# Designing a minibinder for an antibiotic biosynthesis monooxygenase

Target, an antibiotic biosynthesis monooxygenase from Gammaproteobacteria: MLGIVAVLQAQAGKGDALAAEMNKIAAEVRKEEGNHAYNVHQSLDDKDVVMIYEQYTDQAALEAHRENMKGLGGGLKDLLAGRPDVKLFQLAQ

Starting design: SFSFRLLEAIDLDSDDFAGDTMFFEYMLQLAKNNPEALEELMEEVKELMEEFEKRELNDDQREFYEFLKEFYEELEEIERRRQQ

Backbone model:
Amino acid sequence: MLGIVAVLQAQAGKGDALAAEMNKIAAEVRKEEGNHAYNVHQSLDDKDVVMIYEQYTDQAALEAHRENMKGLGGGLKDLLAGRPDVKLFQLAQ
Amino acid sequence: SFSFRLLEAIDLDSDDFAGDTMFFEYMLQLAKNNPEALEELMEEVKELMEEFEKRELNDDQREFYEFLKEFYEELEEIERRRQQ
Repeated sequence: MLGIVAVLQAQAGKGDALAAEMNKIAAEVRKEEGNHAYNVHQSLDDKDVVMIYEQYTDQAALEAHRENMKGLGGGLKDLLAGRPDVKLFQLAQ
Repeated sequence: SFSFRLLEAIDLDSDDFAGDTMFFEYMLQLAKNNPEALEELMEEVKELMEEFEKRELNDDQREFYEFLKEFYEELEEIERRRQQ
């Protein structure tokens, strides 16, 4: 089980729009057999910072997620400011 | 190793690479502690960069090309640290 913490920086003043768009994407991602979580959060200190917690069965599930994303996320370039900060975790047990 | 090729996975004629950038970060995290995967990713990113270099790029494609250069430099740094 892979865990992912992805921190996204929105363009100035676009944090609410980014969170809304990511929630639309989340609804589609949760339909993936290999997805176990896709939870969108906004920073309490800066609403232009959005964090997504994700879980996938394994690397194959993550690659299937990439394929499904090809039809999603149009317009994200106009909401994002810079590179995502991503951390990958293995479920500890 | 990954189950796909970047030249086949990336639409070089696209005008929006935000989703690709996200996935590249996922690939980076998968490759950091796997020398064979890291080498594969470096080769494929370099190959992708070479394809962009053969083209006249619009602003969106140029921005993604600049990201690829930075991403490749980061992979090189990880490879150097691993060899120390």

All structures and outcomes described here were predicted by models, without experimental testing.

## Trial 1: A18W and M22L

In the binder's first helix, A18 lay against target L76 and K77, and M22 against target L8 and P84. The variant scored below the starting design, which remained the running best. W18 additionally reached target L80, but L22 lost target L8, perhaps because branched leucine lacks methionine's reach.

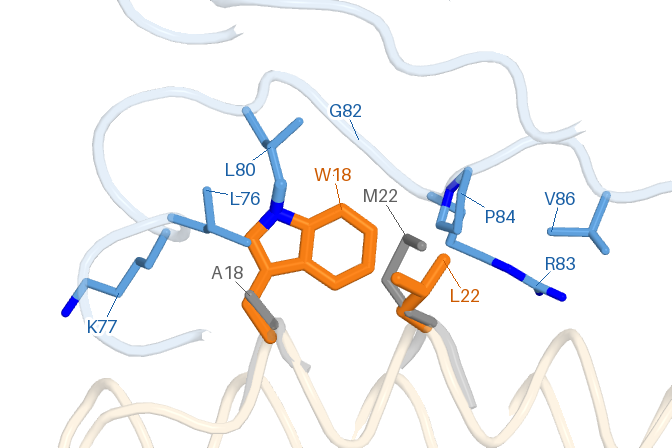
A18W and M22L near target L76, K77, L80 and P84, with old side chains gray, new ones orange and target residues blue. Only one of the repeated predictions is pictured each time, with dashes for its possible hydrogen bonds; the text counts only contacts that most of the models share.

## Trial 2: L30V and E74K

Binder L30, in helix 1, contacted target Q59 and L88, while E74, in helix 3, formed a salt bridge with target R83. The pair scored far below the running best and gave no reliable pose. Placing lysine beside arginine probably turned attraction into repulsion, although the shorter valine may also have mattered.

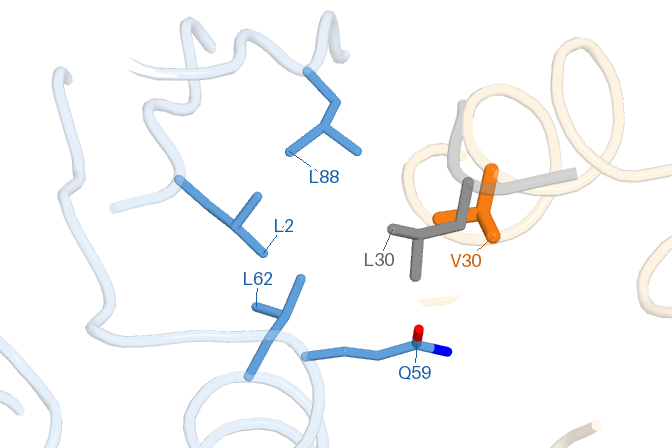
L30V with target Q59, L62 and L88.

## Trial 3: F4Q and L30W

F4, in the binder's opening loop, rested against target E63, and L30 against target Q59 and L88. Predicted binding weakened. W30 kept both partners, but Q4 found none, and binder S1 and S3 lost their hydrogen bonds to target Q59 and E63. The phenyl ring may have helped position the loop.

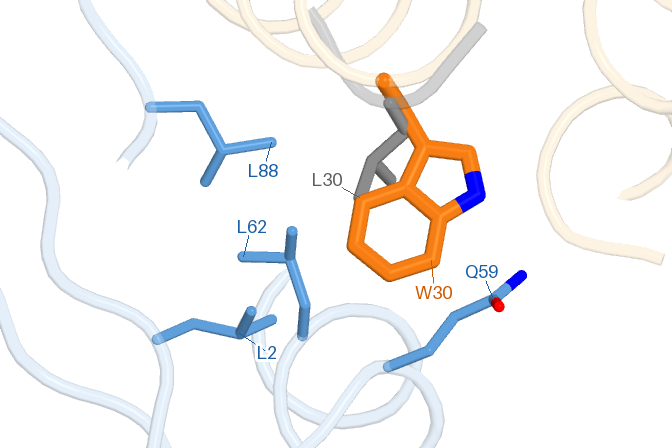
L30W beside target Q59, L62 and L88.

## Trial 4: F4Y and D20N

Binder F4 touched target E63, and D20, in helix 1, paired with target R66. This design scored below the running best. Y4 only grazed target E63 and R66, the opening loop lost backbone hydrogen bonds, and N20 had no stable partner. Neutral asparagine could not preserve the salt bridge, a plausible part of the cost.

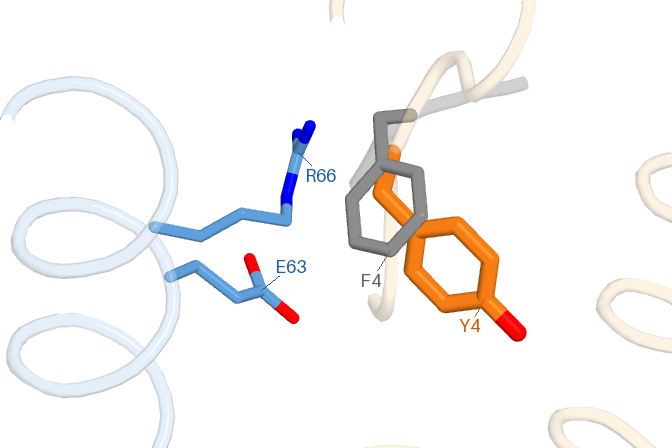
F4Y with target E63 and R66.

## Trial 5: F2L, S3N and Y26E

Binder F2 brushed target Q59 and E63, and S3 hydrogen-bonded to E63. Y26, in helix 1, nestled among target I4, L62 and V86 and hydrogen-bonded to target E54. The variant was predicted to bind more weakly. L2 and N3 kept some loop contacts, but E26 retained only I4 and brought its negative charge close to E54, making it the likeliest cause.

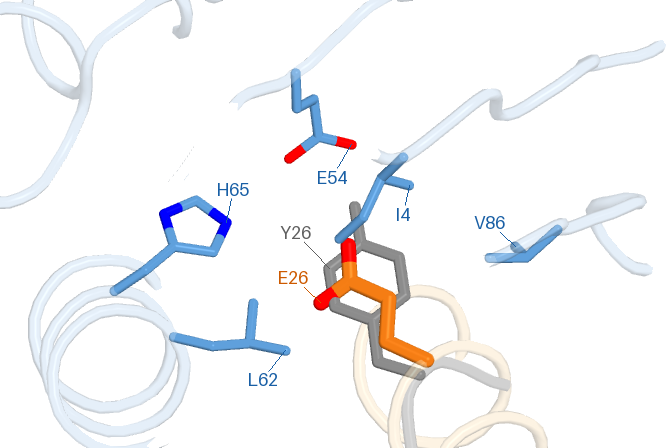
Y26E among target I4, E54, L62 and V86.

## Trial 6: F2Y, D16S and E74K

Binder F2 made only glancing contacts. D16, in the loop before helix 1, hydrogen-bonded to target G75's backbone and touched target K77, while E74 paired with target R83. The design scored far below the running best, with no dependable pose. This repeat with E74K strengthened the suspicion of charge repulsion without isolating it.

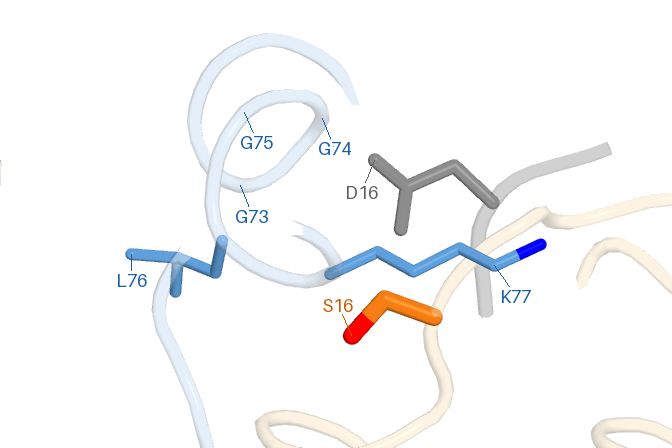
D16S beside target G73 through K77.

## Trial 7: F23M and F71G

Binder F23, in helix 1, lay across target E63 and R66, and F71, in helix 3, skimmed target R83. Predicted binding became much weaker. M23 kept only R66, G71 had no steady partner, and the opening loop's hydrogen bonds vanished, despite new contacts elsewhere. Losing two rings and adding a flexible glycine may have undermined the binder's own packing.

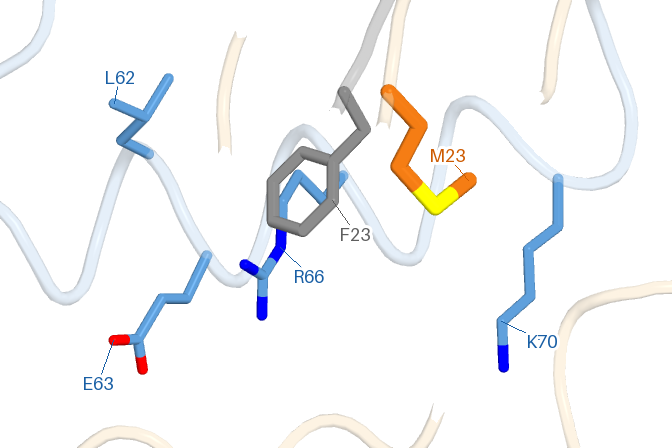
F23M near target E63, R66 and K70.

## Trial 8: E25W and L30F

In helix 1, binder E25 formed a salt bridge with target R83 and touched target P84 and V86, while L30 met target Q59 and L88. Together the edits scored far below the running best. No trustworthy pose emerged. Tryptophan removed the charge pairing, and either aromatic side chain could have crowded the interface.

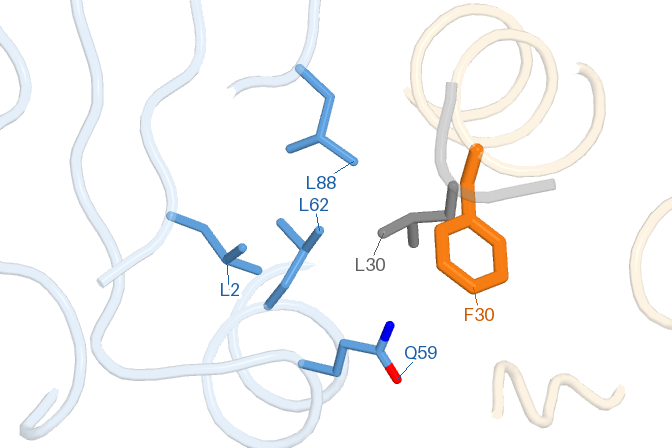
L30F with target Q59, L62 and L88.

## Trial 9: Y26S and A37I

Binder Y26 contacted target I4, E54, L62 and V86, whereas A37, in helix 2, had no steady partner. The variant was predicted to bind far more weakly, and its placement was uncertain. Serine was probably too small to fill the space left by tyrosine.

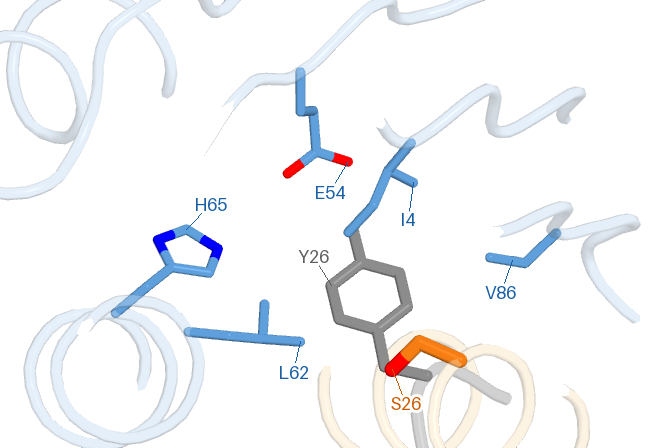
Y26S among target I4, E54, L62 and V86.

## Trial 10: T21L and D60Y

Binder T21, in helix 1, grazed target P84, and D60, in helix 3, paired with target K77. The design scored about level with the running best and was not kept. L21 settled against P84 and Y60 against K77, while binder D15 gained a salt bridge to K77. These gains may have offset the lost charge pair.

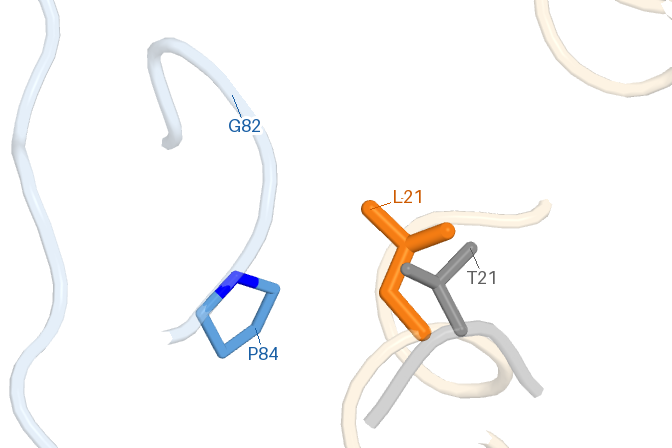
T21L near target G82 and P84.

## Trial 11: D15L and Q29G

The backbone of binder loop residue D15 hydrogen-bonded to target K77. Q29, in helix 1, hydrogen-bonded to target V86's backbone and lay against V86 and L88. The pair scored far below the running best, without a credible pose. Glycine could have both removed that anchor and loosened the helix, though D15L's share was unknown.

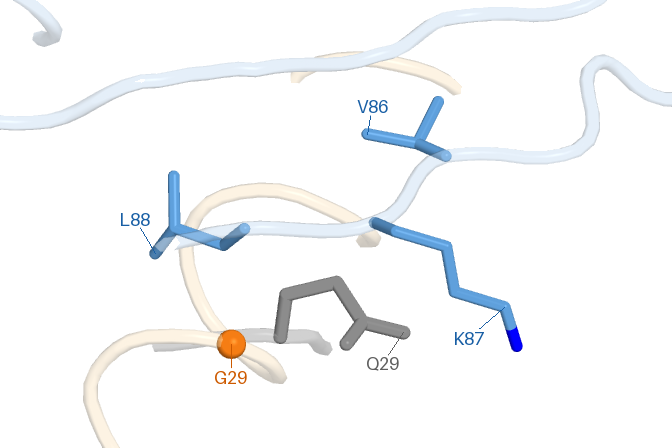
Q29G beside target V86, K87 and L88.

## Trial 12: E25L and D60A

Binder E25 and D60 formed salt bridges with target R83 and K77, respectively. Replacing both weakened predicted binding. L25 touched target R83, P84 and V86, A60 had no lasting contact, and the opening loop lost its hydrogen bonds. Nonpolar packing and new bonds from binder D16 apparently could not compensate.

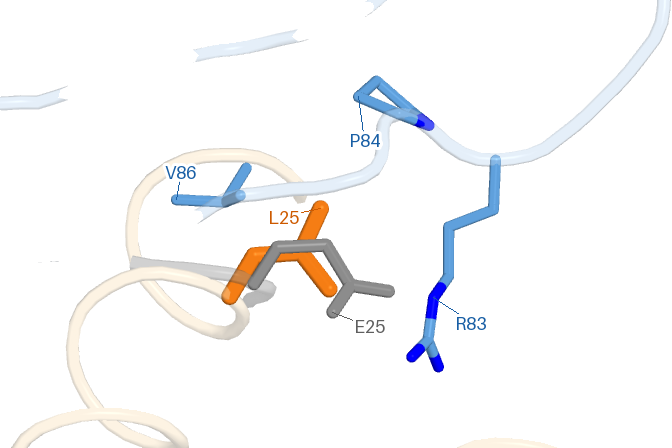
E25L with target R83, P84 and V86.

## Trial 13: G19L and F67Y

Binder G19, in helix 1, had no steady partner, and F67, in helix 3, lay against target R83. The variant scored above the running best, and both edits were carried forward. L19 reached target I25, M69, L72, G73 and L76, while Y67 kept R83. Binder D16 gained hydrogen bonds to the backbone of target L76 and K77. Filling a vacant hydrophobic pocket was the likeliest benefit, although G19L was never tested alone.

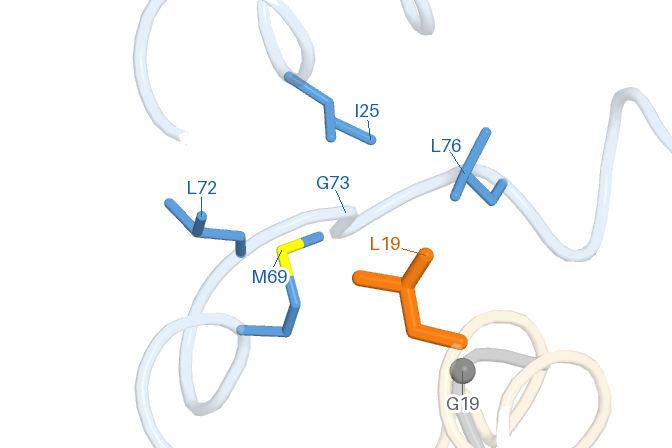
G19L among target I25, M69, L72, G73 and L76.

## Trial 14: M22Q, Y26F and Q29W

Along one face of helix 1, binder M22 touched target L8 and P84, Y26 hydrogen-bonded to target E54, and Q29 to target V86's backbone. This combination scored far below the new running best and could not be placed reliably. It put a polar group against nonpolar partners, deleted tyrosine's hydroxyl and replaced an amide with a bulky ring, any of which could have hurt.

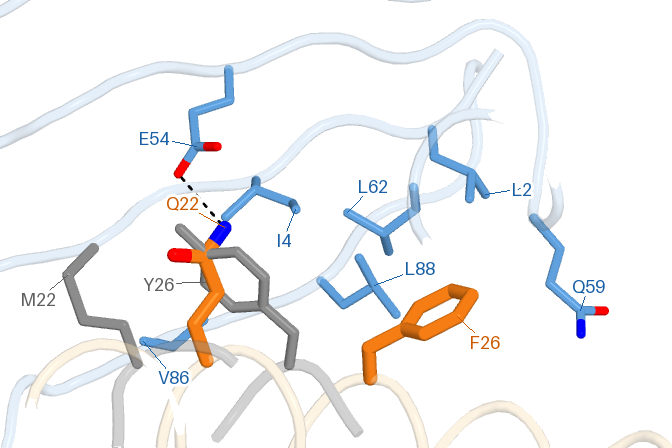
Y26F and M22Q near target I4, E54, L62 and V86.

## Trial 15: A9L and A37I

Binder loop residue A9 made a backbone hydrogen bond to target R66, while A37 had no steady partner. The design was predicted to bind more tightly and became the running best. L9 lay against target R66 and E67, and I37 reached target Q59. This added packing seemingly outweighed lost hydrogen bonds at binder positions 1 and 9. The result also pointed to Y26S as the problem in trial 9.

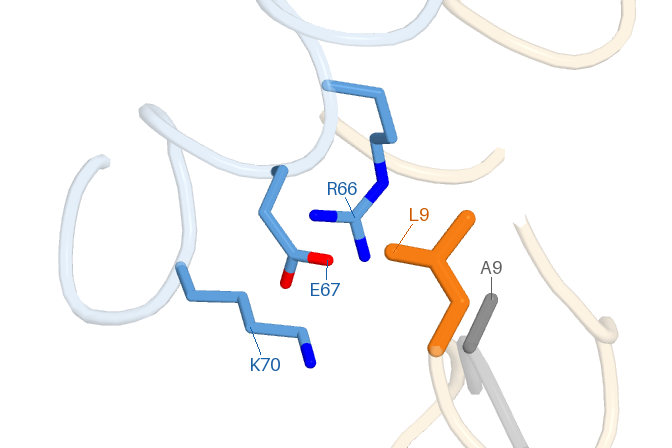
A9L near target R66, E67 and K70.

## Trial 16: F2L, S3N and A18S

Binder F2 brushed target Q59 and E63, S3 hydrogen-bonded to E63, and A18 touched target L76. These edits scored above the running best and were all kept. L2 remained peripheral, N3 added packing against E63, and binder S1 regained its bond to Q59. S18 kept L76 and hydrogen-bonded to target K77's backbone, suggesting that a small polar residue suited this spot. The two edits shared with trial 5 further implicated Y26E in that earlier loss.

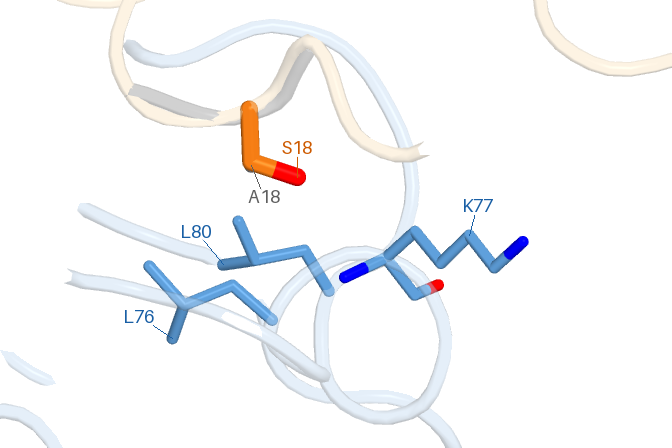
A18S beside target L76, K77 and L80.

## Trial 17: E25D and Y67E

Binder E25 paired with target R83 and touched target P84 and V86, while Y67 lay against R83. Predicted binding was far weaker. The shorter D25 kept the salt bridge but lost P84, as did binder T21, and the new glutamate found no stable partner. Negative charge near R83 apparently could not replace packing.

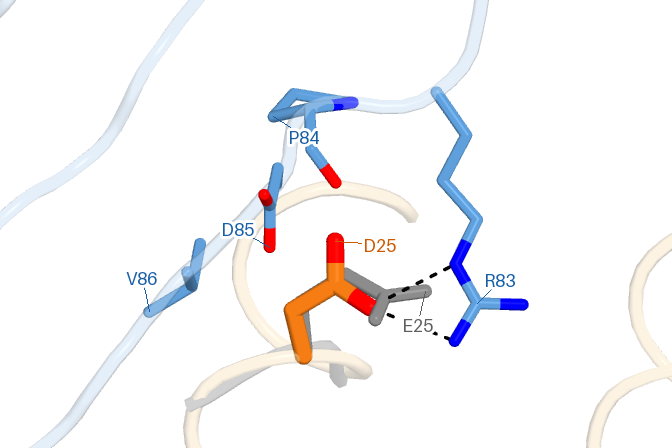
E25D with target R83, P84 and V86.

## Trial 18: L2H and E74M

Binder L2 skimmed target Q59 and E63, and E74 paired with target R83. The variant scored far below the running best. H2 had no steady contact, binder N3 lost its hydrogen bonds to E63, and M74 only grazed R83. As with E74K, the missing acid was a plausible cause, here alongside a disturbed loop.

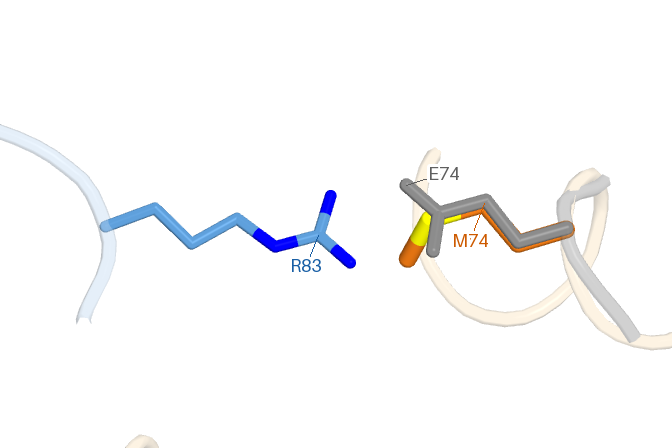
E74M beside target R83.

## Trial 19: D16P and M22Q

Binder D16 hydrogen-bonded to the backbone of target G75, L76 and K77, while M22 touched target L8 and P84. This pair was predicted to bind far more weakly and yielded no convincing pose. Proline could not reproduce aspartate's hydrogen bonds, and glutamine probably suited the nonpolar site poorly.

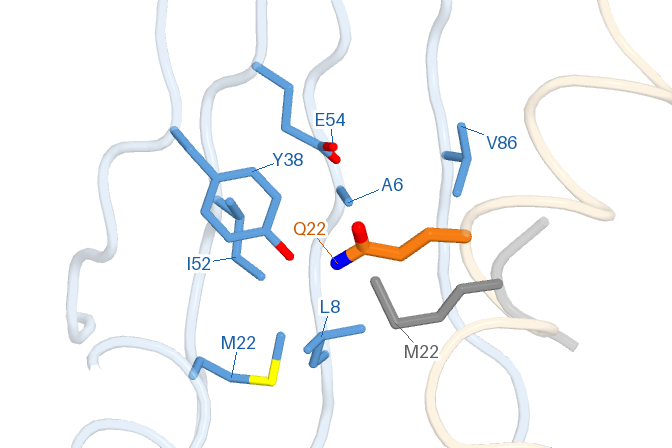
M22Q, laid onto the earlier design's pose, near target A6, L8, Y38 and I52.

## The best design

The design from trial 16 was the best overall, carrying F2L, S3N, A9L, A18S, G19L, A37I and F67Y. It scored far above the start, with a confidently predicted interface.

Final design: SLNFRLLELIDLDSDDFSLDTMFFEYMLQLAKNNPEILEELMEEVKELMEEFEKRELNDDQREFYEYLKEFYEELEEIERRRQQ

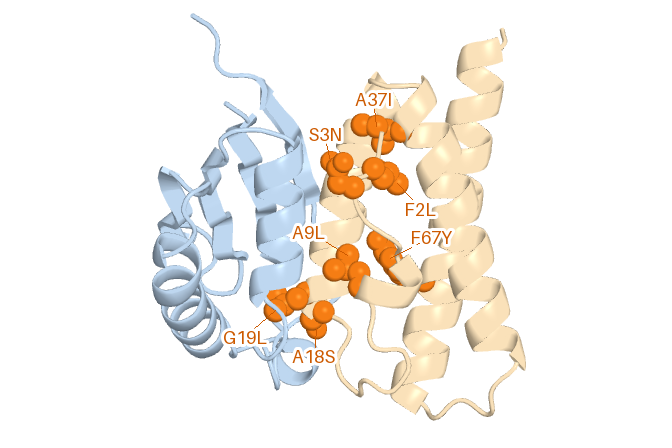
The final complex, with the target pale blue, the binder pale orange and side chains that differ from the start as orange spheres.

## What this target wants from a binder

Because edits always came in groups, preferences at single positions remained inferences. The predictions favored a core on binder helix 1: leucine at 19 for the pocket around target M69, L72 and L76, methionine at 22 for target L8 and P84, and tyrosine at 26 to cover nonpolar residues while bonding to target E54. Phenylalanine at 23, glutamine at 29 and leucine at 30 completed that face.

Around it, they favored acids facing the target's arginines, with binder D20 opposite R66 and binder E25 and E74 opposite R83, supported by an aromatic ring at binder position 67. Binder D16 and S18 suited the backbone of target G75 through K77, whereas binder D60 seemed more replaceable. Binder N3, F4 and L9 suited the helix bearing target E63 and R66.

The predictions disfavored designs that placed like charges beside target E54 or R83, shrank binder Y26, made position 22 polar, introduced glycine into helices or loosened the opening loop.